Mutations in a minibinder against a Rieske domain protein

The target is a Rieske (2Fe-2S) domain-containing protein.

Target sequence: MTSQHQPDDMTKQVQVAPAGELPPGQRKLVFVDGRSIVLFNIDGALHAIDNSCPHNGASLANGRLEGSILQCPAHGLRFDLAKSCEPGSASLCLRRFQLREEEGSLMLLVESSTAP

Starting binder sequence: GLRKKFLNLVEEAIEKVKDEDEKKYLKKTKKDIKNISEEDIEIFYKNFIQTFAGQFTKFSEEDRKLLEKDPEKFFKKIVKKYLN

The two are predicted to dock like this:
Amino acid sequence: MTSQHQPDDMTKQVQVAPAGELPPGQRKLVFVDGRSIVLFNIDGALHAIDNSCPHNGASLANGRLEGSILQCPAHGLRFDLAKSCEPGSASLCLRRFQLREEEGSLMLLVESSTAP
Amino acid sequence: GLRKKFLNLVEEAIEKVKDEDEKKYLKKTKKDIKNISEEDIEIFYKNFIQTFAGQFTKFSEEDRKLLEKDPEKFFKKIVKKYLN
């Protein structure tokens, strides 16, 4: 018996790239539902974030990455991709997405909550 | 220098790209270049080449080596291949 309820209404999977296009140490920009989303492979750990910096909308895709710490190119704001929103800094947080490898493809999970 | 090269490459891509989402990203990148410090401009340039050009081709080992050695030549190769 397959589930037909909330999980399907709340989340959809979008195939965004072949897995071989994001090897360790690389990043990749994809466009999904009118959003630009940047993908990172940091030592085998997959991350996906909205490309738009929450501070001023600058592109995060080109930012310096030191370990898991991403630096916004416009104002140098730093975001730790390995951690949730940091207390004690500005209340700005990256918008994140789940990224999985399934059958040789990268699958992005996007919230489809109330949005059509 | 490199900032000028970066701007020129982004402007060339804006003129050739047909996808509105990609064009919007490139225009945002053009604006961002003004704010990048001189000490960071080289790494941001390489990151732009990787993220944007990677949309058009697979990164073979030859491409990765070229990107490390000569990012401008890599970018022009990819743009020429994709947008011709």
């Amino acid at each position: 018996m397959t589930s037909q309820h909330q999980p399907d209404d709340m989340t959809k999977q979008v195939q965004v790239a072949p897995a071989g296009e994001l090897p360790p140490g690389q990043r990749k920009l994809v466009f999904v539902d009118g959003r630009s989303i940047v993908l990172f492979n940091i030592d085998g750990a997959l991350h996906a974030i909205d490309n738009s910096c929450p501070h001023n909308g600058a592109s995060l895709a080109n930012g310096r990455l030191e370990g898991s710490i991403l630096q916004c190119p416009a104002h140098g704001l730093r975001f730790d991709l390995a951690k949730s929103c940091e207390p004690g800094s500005a209340s700005l947080c990256l918008r994140r997405f789940q990224l999985r490898e399934e059958e040789g493809s990268l699958m992005l999970l996007v919230e489809s909550s109330t949005a059509p | 220098g490199l900032r000028k090269k970066f701007l020129n490459l982004v402007e060339e891509a804006i003129e050739k790209v047909k996808d509105e989402d990609e064009k919007k990203y490139l225009k945002k990148t053009k604006k961002d270049i003004k704010n990048i410090s001189e000490e960071d401009i080289e790494i941001f340039y390489k990151n732009f080449i990787q993220t944007f050009a990677g949309q058009f081709t697979k990164f073979s080992e030859e491409d990765r080596k070229l990107l490390e050695k000569d990012p401008e030549k890599f970018f022009k190769k990819i743009v020429k291949k994709y947008l011709n």

Every structure and every effect on binding described here is a computational prediction, not a measurement.

The first variant makes two mutations in the binder, p.Asp32Ile and p.Arg64Ala. Binder Asp32, in helix 2, rests against target Ala58 and hydrogen-bonds to the backbone of target Ser59, while binder Arg64, in helix 4, grazes target Gly20 and Pro23. Predicted affinity decreases sharply, and the variant cannot be placed reliably on the target. Isoleucine's side chain cannot hydrogen-bond, which may matter, but either mutation could be responsible. The starting design remains the current lead.

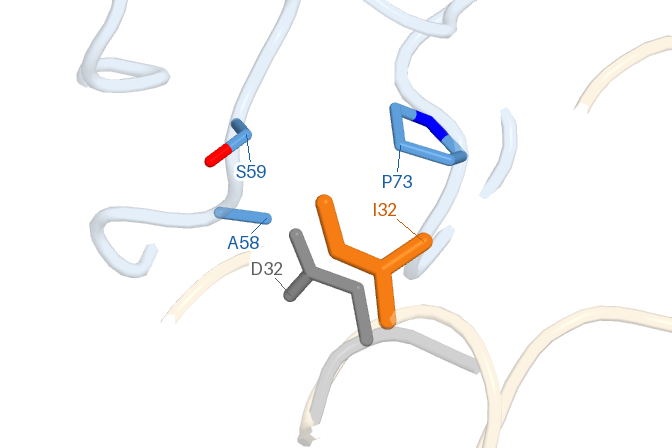
Binder p.Asp32Ile near target Ala58, Ser59 and Pro73, overlaid on the starting pose, with the old side chain gray, the new one orange and target residues blue. In every panel, a dashed line is a polar contact in that particular model; only those that persist from model to model count as bonds in the text.

Next come p.Gln50Trp and p.Gln55Trp in helix 3. Binder Gln50 hydrogen-bonds to target Gln26 and the backbone of target Arg27; binder Gln55 brushes target Lys28, Leu29 and Phe31. Predicted binding is much weaker, with no dependable model of the complex. Two bulky rings may crowd this target strand while displacing its polar partner.

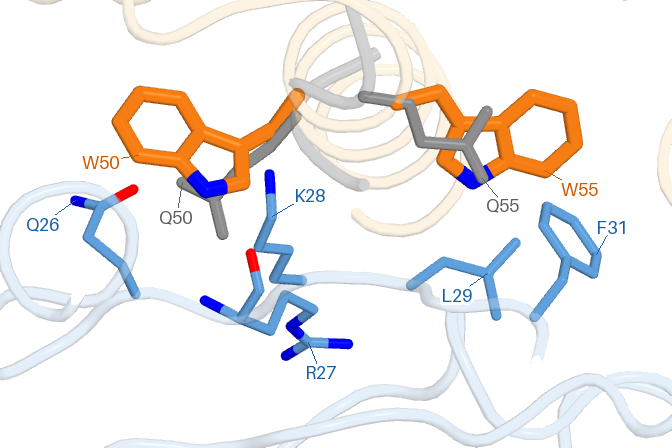
Binder p.Gln50Trp and p.Gln55Trp along target Gln26 to Leu29 and Phe31, overlaid on the starting pose.

The mutation p.Asp21Pro replaces a helix 2 residue that lies against target Phe31. It is predicted to be deleterious, and its contacts are uncertain. Proline restricts the backbone and lacks an amide hydrogen, so it may distort this part of the helix.

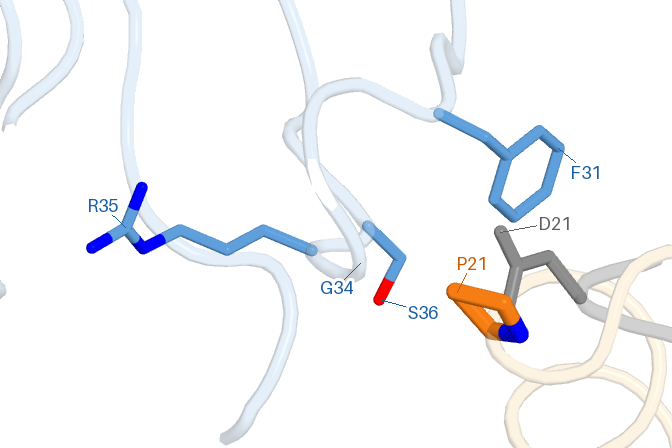
Binder p.Asp21Pro near target Phe31, Gly34, Arg35 and Ser36.

Another variant combines p.Asp40Leu and p.Gln55Ile in helix 3. Binder Asp40 forms a salt bridge with target Arg64, and binder Gln55 skims target Lys28, Leu29 and Phe31. Predicted affinity increases, making this the current lead. Binder Leu40 only just reaches target Pro73 and Ala74, and Ile55 keeps the glutamine's light contacts. Binder Asn35 and Phe44 lose some packing, so the contacts do not explain the gain.

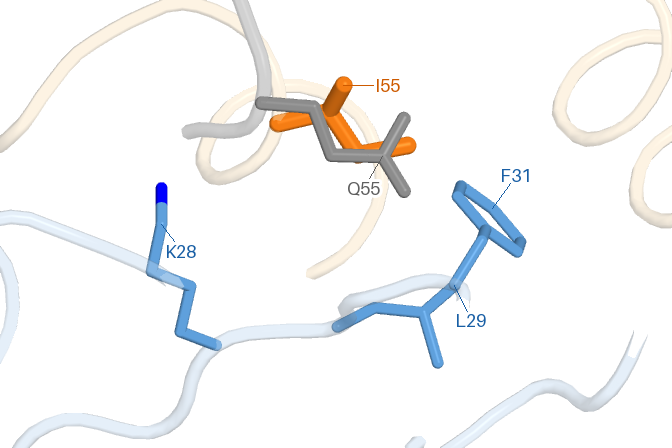
Binder p.Gln55Ile beside target Lys28, Leu29 and Phe31.

The pair p.Gly54Asp and p.Lys58Asn alters helix 3 and the following loop. The backbone of binder Gly54 hydrogen-bonds to target Lys28, and binder Lys58 leans on target Glu21. Predicted affinity is far lower, and no trustworthy placement emerges. There may be little room for a side chain at binder position 54, and a more negative surface may sit poorly near the target's glutamate.

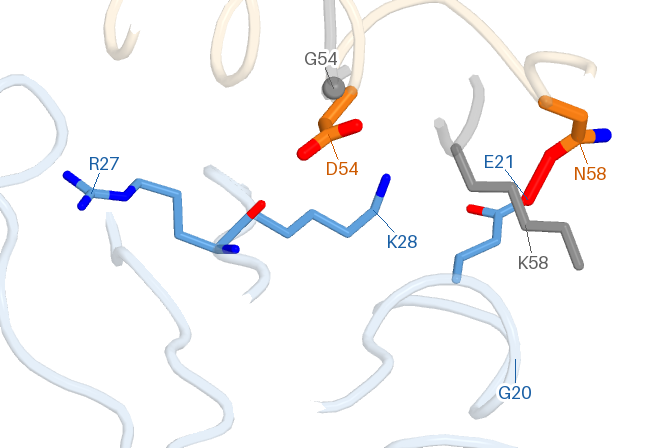
Binder p.Gly54Asp and p.Lys58Asn with target Gly20, Glu21, Arg27 and Lys28.

On its own, p.Ile55Gln restores the starting residue where binder Ile55 lightly touches target Lys28, Leu29 and Phe31. Predicted binding is weaker, so isoleucine stays. The new contacts are uncertain, but this reversal isolates position 55 and supports a contribution from isoleucine to the earlier gain, plausibly because it suits the target's nonpolar Leu29 and Phe31.

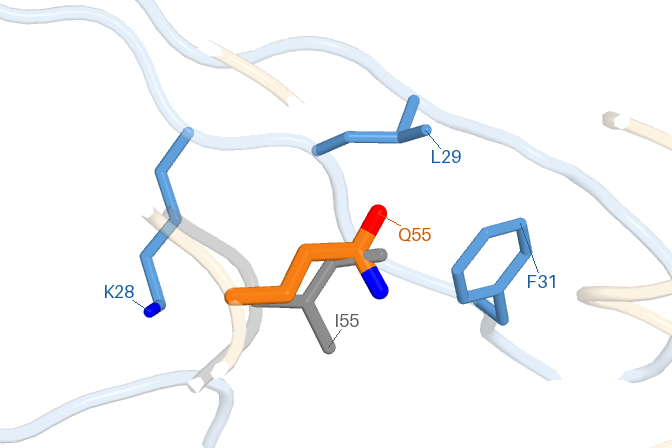
Binder p.Ile55Gln beside target Lys28, Leu29 and Phe31.

With p.Asp32Thr and p.Ile36Lys, the changes fall in helix 2 and the loop after it. In the current lead, binder Asp32 grazes target Ala58 and Ser59, and binder Ile36 grazes target Ala74. The pair is predicted to be strongly deleterious and leaves the binding geometry unresolved. Threonine may be a poor substitute for the carboxylate, or lysine's charge may be unwelcome beside a nonpolar patch.

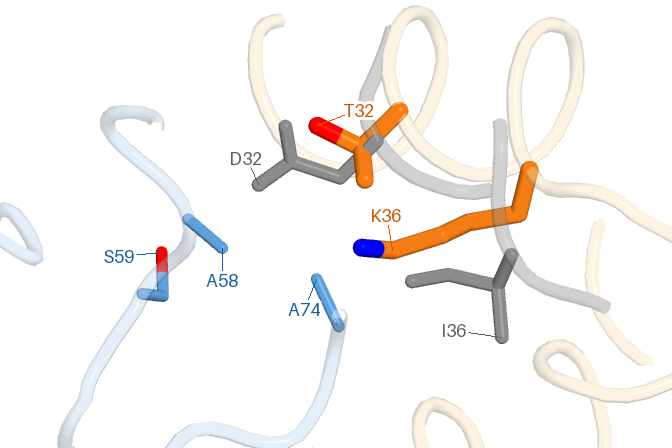
Binder p.Asp32Thr and p.Ile36Lys near target Ala58, Ser59 and Ala74, overlaid on the earlier design's pose.

Back in helix 3, p.Leu40Asp accompanies p.Phe44Tyr. Binder Leu40 has marginal contact with target Pro73 and Ala74, while binder Phe44 sits against target Asn62 and Pro73. Predicted affinity is higher, and both mutations enter the current lead. Binder Asp40 regains its salt bridge to target Arg64 and hydrogen-bonds to target Gln71. Binder Tyr44 covers target Asn62, Gly63 and Pro73 and hydrogen-bonds to the backbone of target Gln71. Elsewhere, binder Gln50 recovers its hydrogen bond to target Gln26. These polar links probably help, though neither mutation can be credited alone.

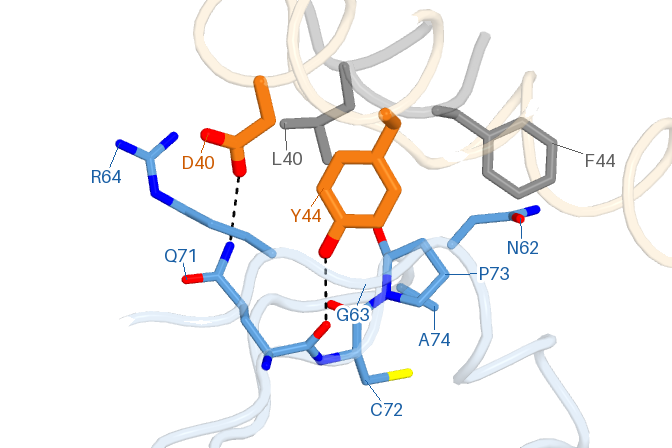
Binder p.Phe44Tyr and p.Leu40Asp with target Asn62 to Arg64 and Gln71 to Ala74.

The next variant carries p.Ile36Phe and p.Gln50Ile. Binder Ile36 now rests on target Pro73, and binder Gln50 hydrogen-bonds to target Gln26. Predicted affinity decreases greatly, with no reliable arrangement to inspect. Loss of the glutamine's amide or an oversized ring in the loop could each be the cause.

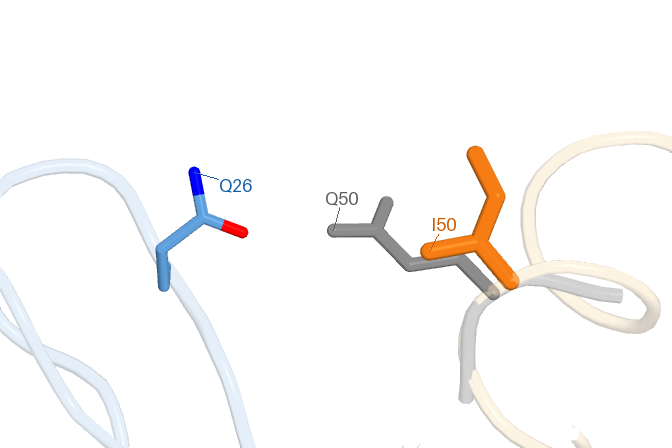
Binder p.Gln50Ile beside target Gln26, overlaid on the earlier design's pose.

The mutations p.Tyr25Phe and p.Arg64Leu affect helices 2 and 4. Binder Tyr25 nestles against target Leu29, Phe31 and Asn62, also hydrogen-bonding to that asparagine, while binder Arg64 contacts target Gln26. Predicted binding is far weaker, and the binder's position becomes uncertain. Phenylalanine keeps the ring without the hydroxyl, suggesting that the hydrogen bond matters, but losing the arginine may contribute too.

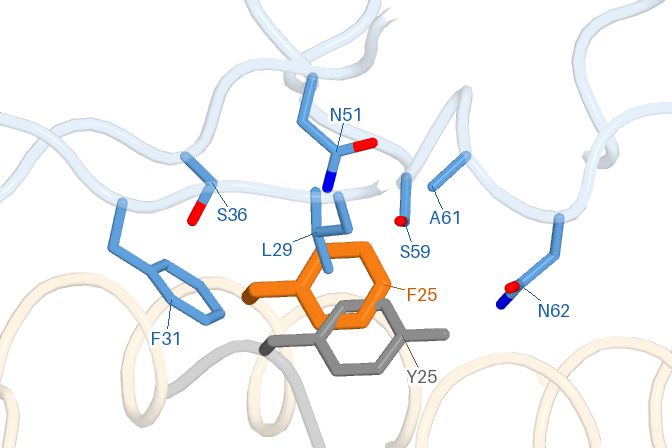
Binder p.Tyr25Phe among target residues including Leu29, Phe31, Ser59 and Asn62, overlaid on the earlier design's pose.

In helix 2, p.Glu22Val changes a residue lying against target Phe31. The mutation is predicted to be beneficial and joins the current lead. Binder Val22 touches the same ring, so the likely difference is chemical: a small hydrophobic side chain suits that surface better than a charged one that needs water around it.

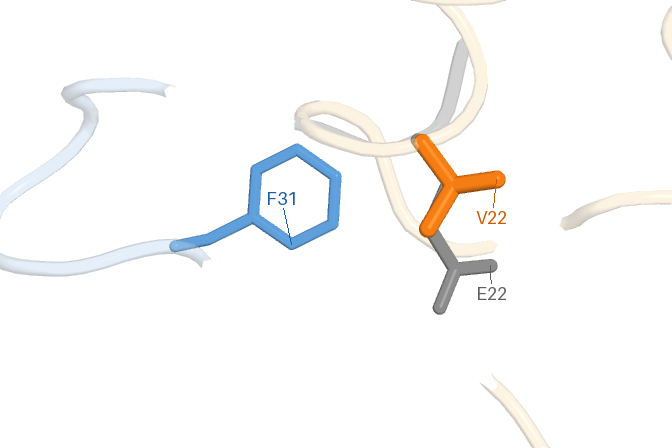
Binder p.Glu22Val beside target Phe31.

Two helix 3 amides change in p.Asn47Glu and p.Gln50Tyr. Binder Asn47 contacts target Arg27 and Asn62 and hydrogen-bonds to the target backbone at Asn62 and Gly63; binder Gln50 bonds to target Gln26. Predicted affinity is much lower. Binder Glu47 forms a salt bridge with target Arg27, but binder Tyr50 hardly reaches target Gln26, and binder Ile55, Lys58 and Arg64 lose contacts. The new charge pair apparently cannot make up for the lost hydrogen bonds and packing.

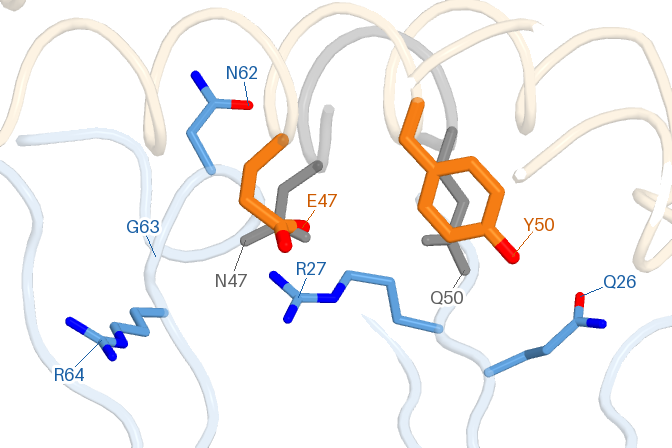
Binder p.Asn47Glu and p.Gln50Tyr with target Gln26, Arg27 and Asn62 to Arg64.

The combination p.Lys28Thr and p.Tyr44Thr spans helices 2 and 3. Binder Lys28 touches target Ser59 and hydrogen-bonds to target Ser52 and the backbone of target Gly57. Binder Tyr44 lies across target Asn62, Gly63, Arg64 and Pro73 and bonds to the backbone of target Gln71. Predicted binding is stronger, and this variant becomes the current lead. Binder Thr28 rests on target Ala58 and Ser59, binder Thr44 rests on target Asn62, and the backbone of binder Glu39 gains a hydrogen bond to target Arg64. Smaller side chains may let the helices settle better, but the contacts alone do not explain the gain or assign it to either mutation.

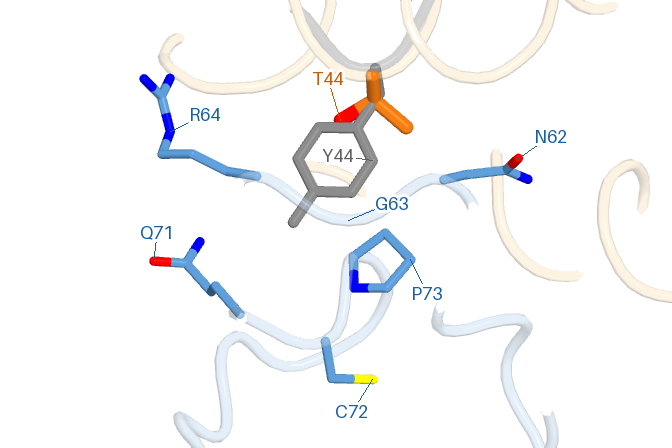
Binder p.Tyr44Thr with target Asn62 to Arg64 and Gln71 to Pro73.

A turn further along helix 3, p.Phe48Ile replaces a ring that only brushes target Asn62. Predicted affinity decreases steeply. Binder Ile48 packs against that asparagine and binder Ile55 reaches target Leu29, but binder Glu39 and Ile43 lose contacts with target Arg64, as binder Thr44 does with target Asn62. The phenylalanine may therefore help position the helix, despite its slight direct contact.

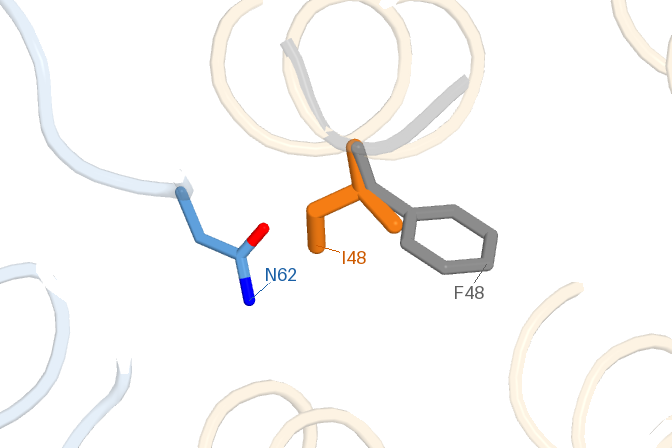
Binder p.Phe48Ile beside target Asn62.

The pair p.Asp21Ser and p.Asn35Met lies toward opposite ends of helix 2, where binder Asp21 meets target Phe31 and binder Asn35 meets target Ala74. Predicted affinity is lower. The serine retains its contact, and the methionine reaches both Ala74 and His75 of the target. Binder Thr44 and Thr51 gain contacts, but binder Tyr25 loses packing against target Ser59 and Asn62, and binder Thr29 loses its hydrogen bond to target Asn62. This shift may cost more than the added contacts provide.

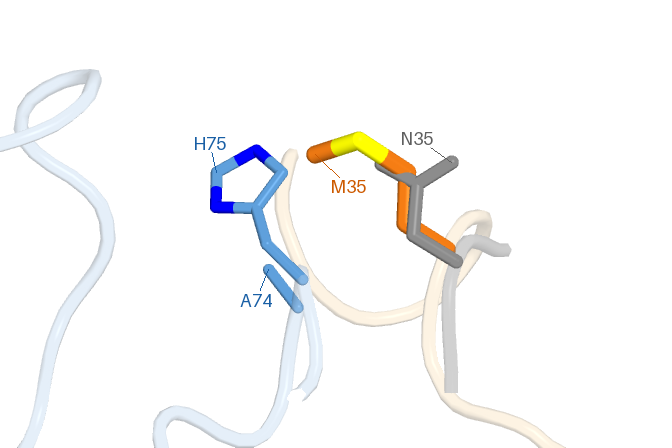
Binder p.Asn35Met near target Ala74 and His75.

Next, p.Tyr25Gln is paired with p.Ile43Asp. Binder Tyr25 contacts target Leu29, Phe31, Ser59 and Asn62, hydrogen-bonding to the asparagine, and binder Ile43 in helix 3 leans on target Arg64. The combination is predicted to be deleterious. Binder Gln25 touches target Phe31 and hydrogen-bonds to target Ser36, Asn51 and Ser59, while binder Asp43 forms a salt bridge with target Arg64. Binder Thr44 and Thr51 again gain contacts, while Thr28 and Thr29 lose theirs. Burying polar groups means stripping away water, so the new bonds may not repay the lost hydrophobic packing.

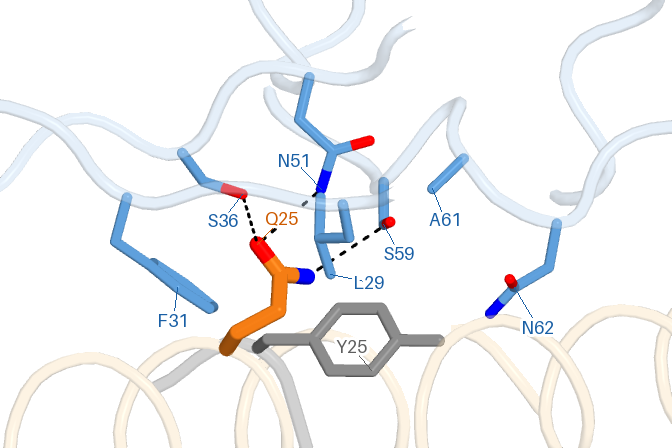
Binder p.Tyr25Gln among target residues including Phe31, Ser36, Asn51, Ser59 and Asn62.

Another variant introduces p.Thr29Tyr and p.Ile36Tyr. Binder Thr29, in helix 2, hydrogen-bonds to target Asn62, and binder Ile36 sits on target Pro73. Predicted binding is very much weaker, and the complex cannot be modelled with confidence. Either ring may be too large for its site.

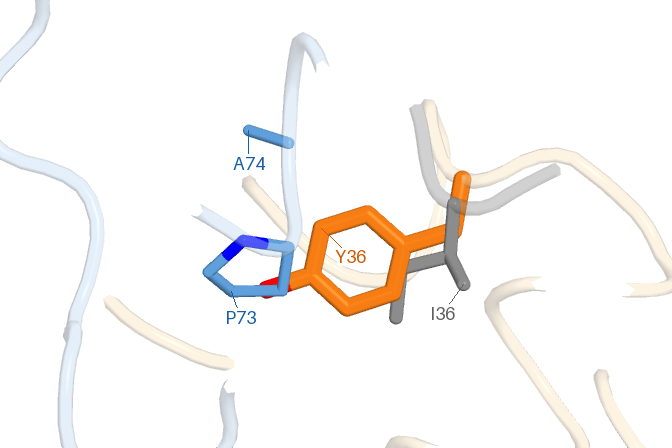
Binder p.Ile36Tyr near target Pro73 and Ala74, overlaid on the earlier design's pose.

The mutation p.Ile55Val shortens by one carbon a side chain that now packs against target Phe31. It is predicted to be roughly neutral, and the current lead keeps isoleucine. Binder Val55 only skims target Leu29 and Phe31; binder Tyr25 loses packing with target Phe31, and binder Arg64 with target Gln26. Valine shares isoleucine's nonpolar character and branching at the beta carbon, which may be enough here.

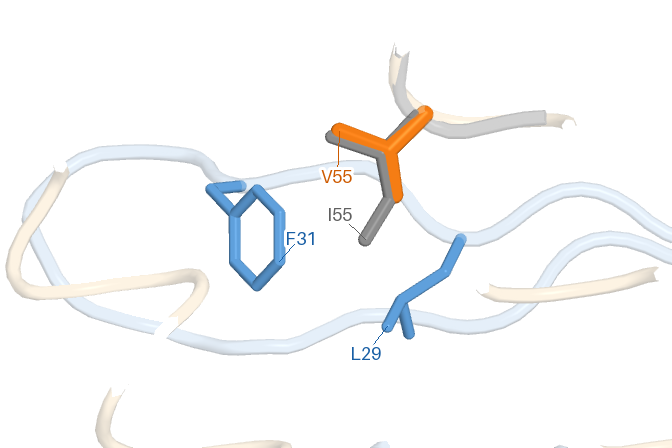
Binder p.Ile55Val beside target Leu29 and Phe31.

At the same site against target Phe31, p.Ile55Leu keeps the side chain's size and moves its branch outward. Predicted affinity decreases. Binder Leu55 contacts target Leu29 and Phe31, and binder Thr51 gains contacts with target Arg27 and Asn62. However, binder Tyr25 loses packing with target Ser59 and Asn62, and binder Thr29 loses its bond to that asparagine. Alongside valine and glutamine, this suggests that shape matters here as well as hydrophobicity.

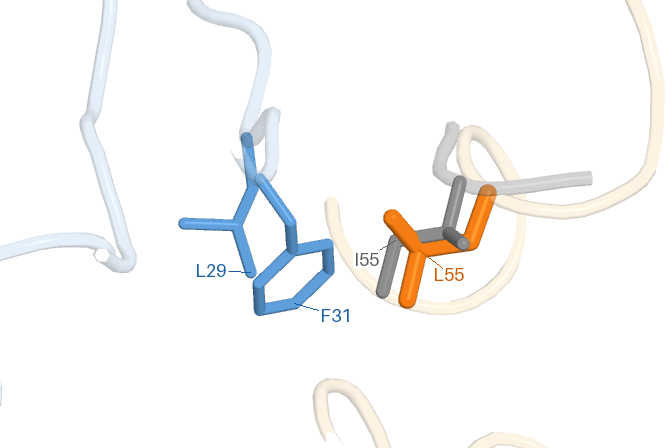
Binder p.Ile55Leu beside target Leu29 and Phe31.

The best design overall is the current lead, carrying p.Glu22Val, p.Lys28Thr, p.Phe44Thr and p.Gln55Ile relative to the start, with binder Asp40 restored. Its predicted affinity is far higher than the starting design's, and its interface is modelled with confidence.

Final binder sequence: GLRKKFLNLVEEAIEKVKDEDVKKYLKTTKKDIKNISEEDIEITYKNFIQTFAGIFTKFSEEDRKLLEKDPEKFFKKIVKKYLN

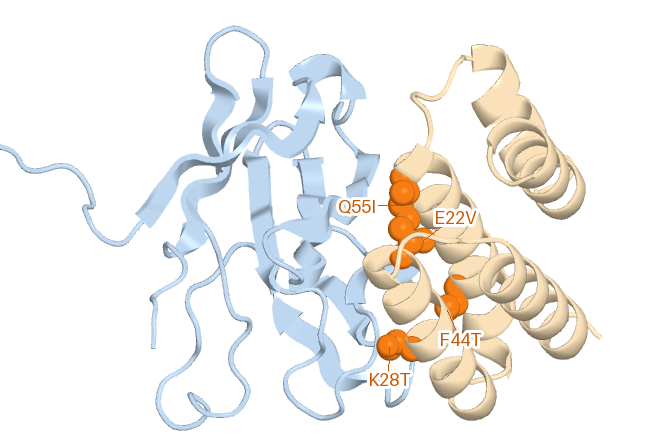
The whole final complex, with the target pale blue, the binder pale orange and side chains that differ from the start as orange spheres.

Against this target, the predictions favor nonpolar cover for its Leu29 and Phe31: valine at binder position 22, tyrosine at 25, and a beta-branched isoleucine or valine at 55. Around target Asn62 they favor hydrogen bonds from binder Tyr25, Thr29 and Asn47, with binder Phe48 as a likely support. Compact threonines at binder positions 28 and 44 are favored as a pair.

The favored design also pairs binder Asp40 with target Arg64 and Gln71, binder Ile43 with target Arg64, binder Asp32 with the backbone of target Ser59, binder Ile36 with target Pro73, and binder Gln50 with target Gln26. Every replacement at binder position 32, 36 or 50 comes with much weaker predicted binding, although always alongside a second mutation, a caveat that also applies to the evidence at 25, 29, 40, 43 and 47.

The clearest things to avoid in the binder, each predicted to be deleterious alone, are proline at 21, isoleucine at 48, and glutamine or leucine at 55. Variants adding aromatic rings at 29, 36, 50 or 55 also fare poorly. More broadly, the predictions favor preserving the fit around target Asn62 over adding salt bridges or packing that disturb it.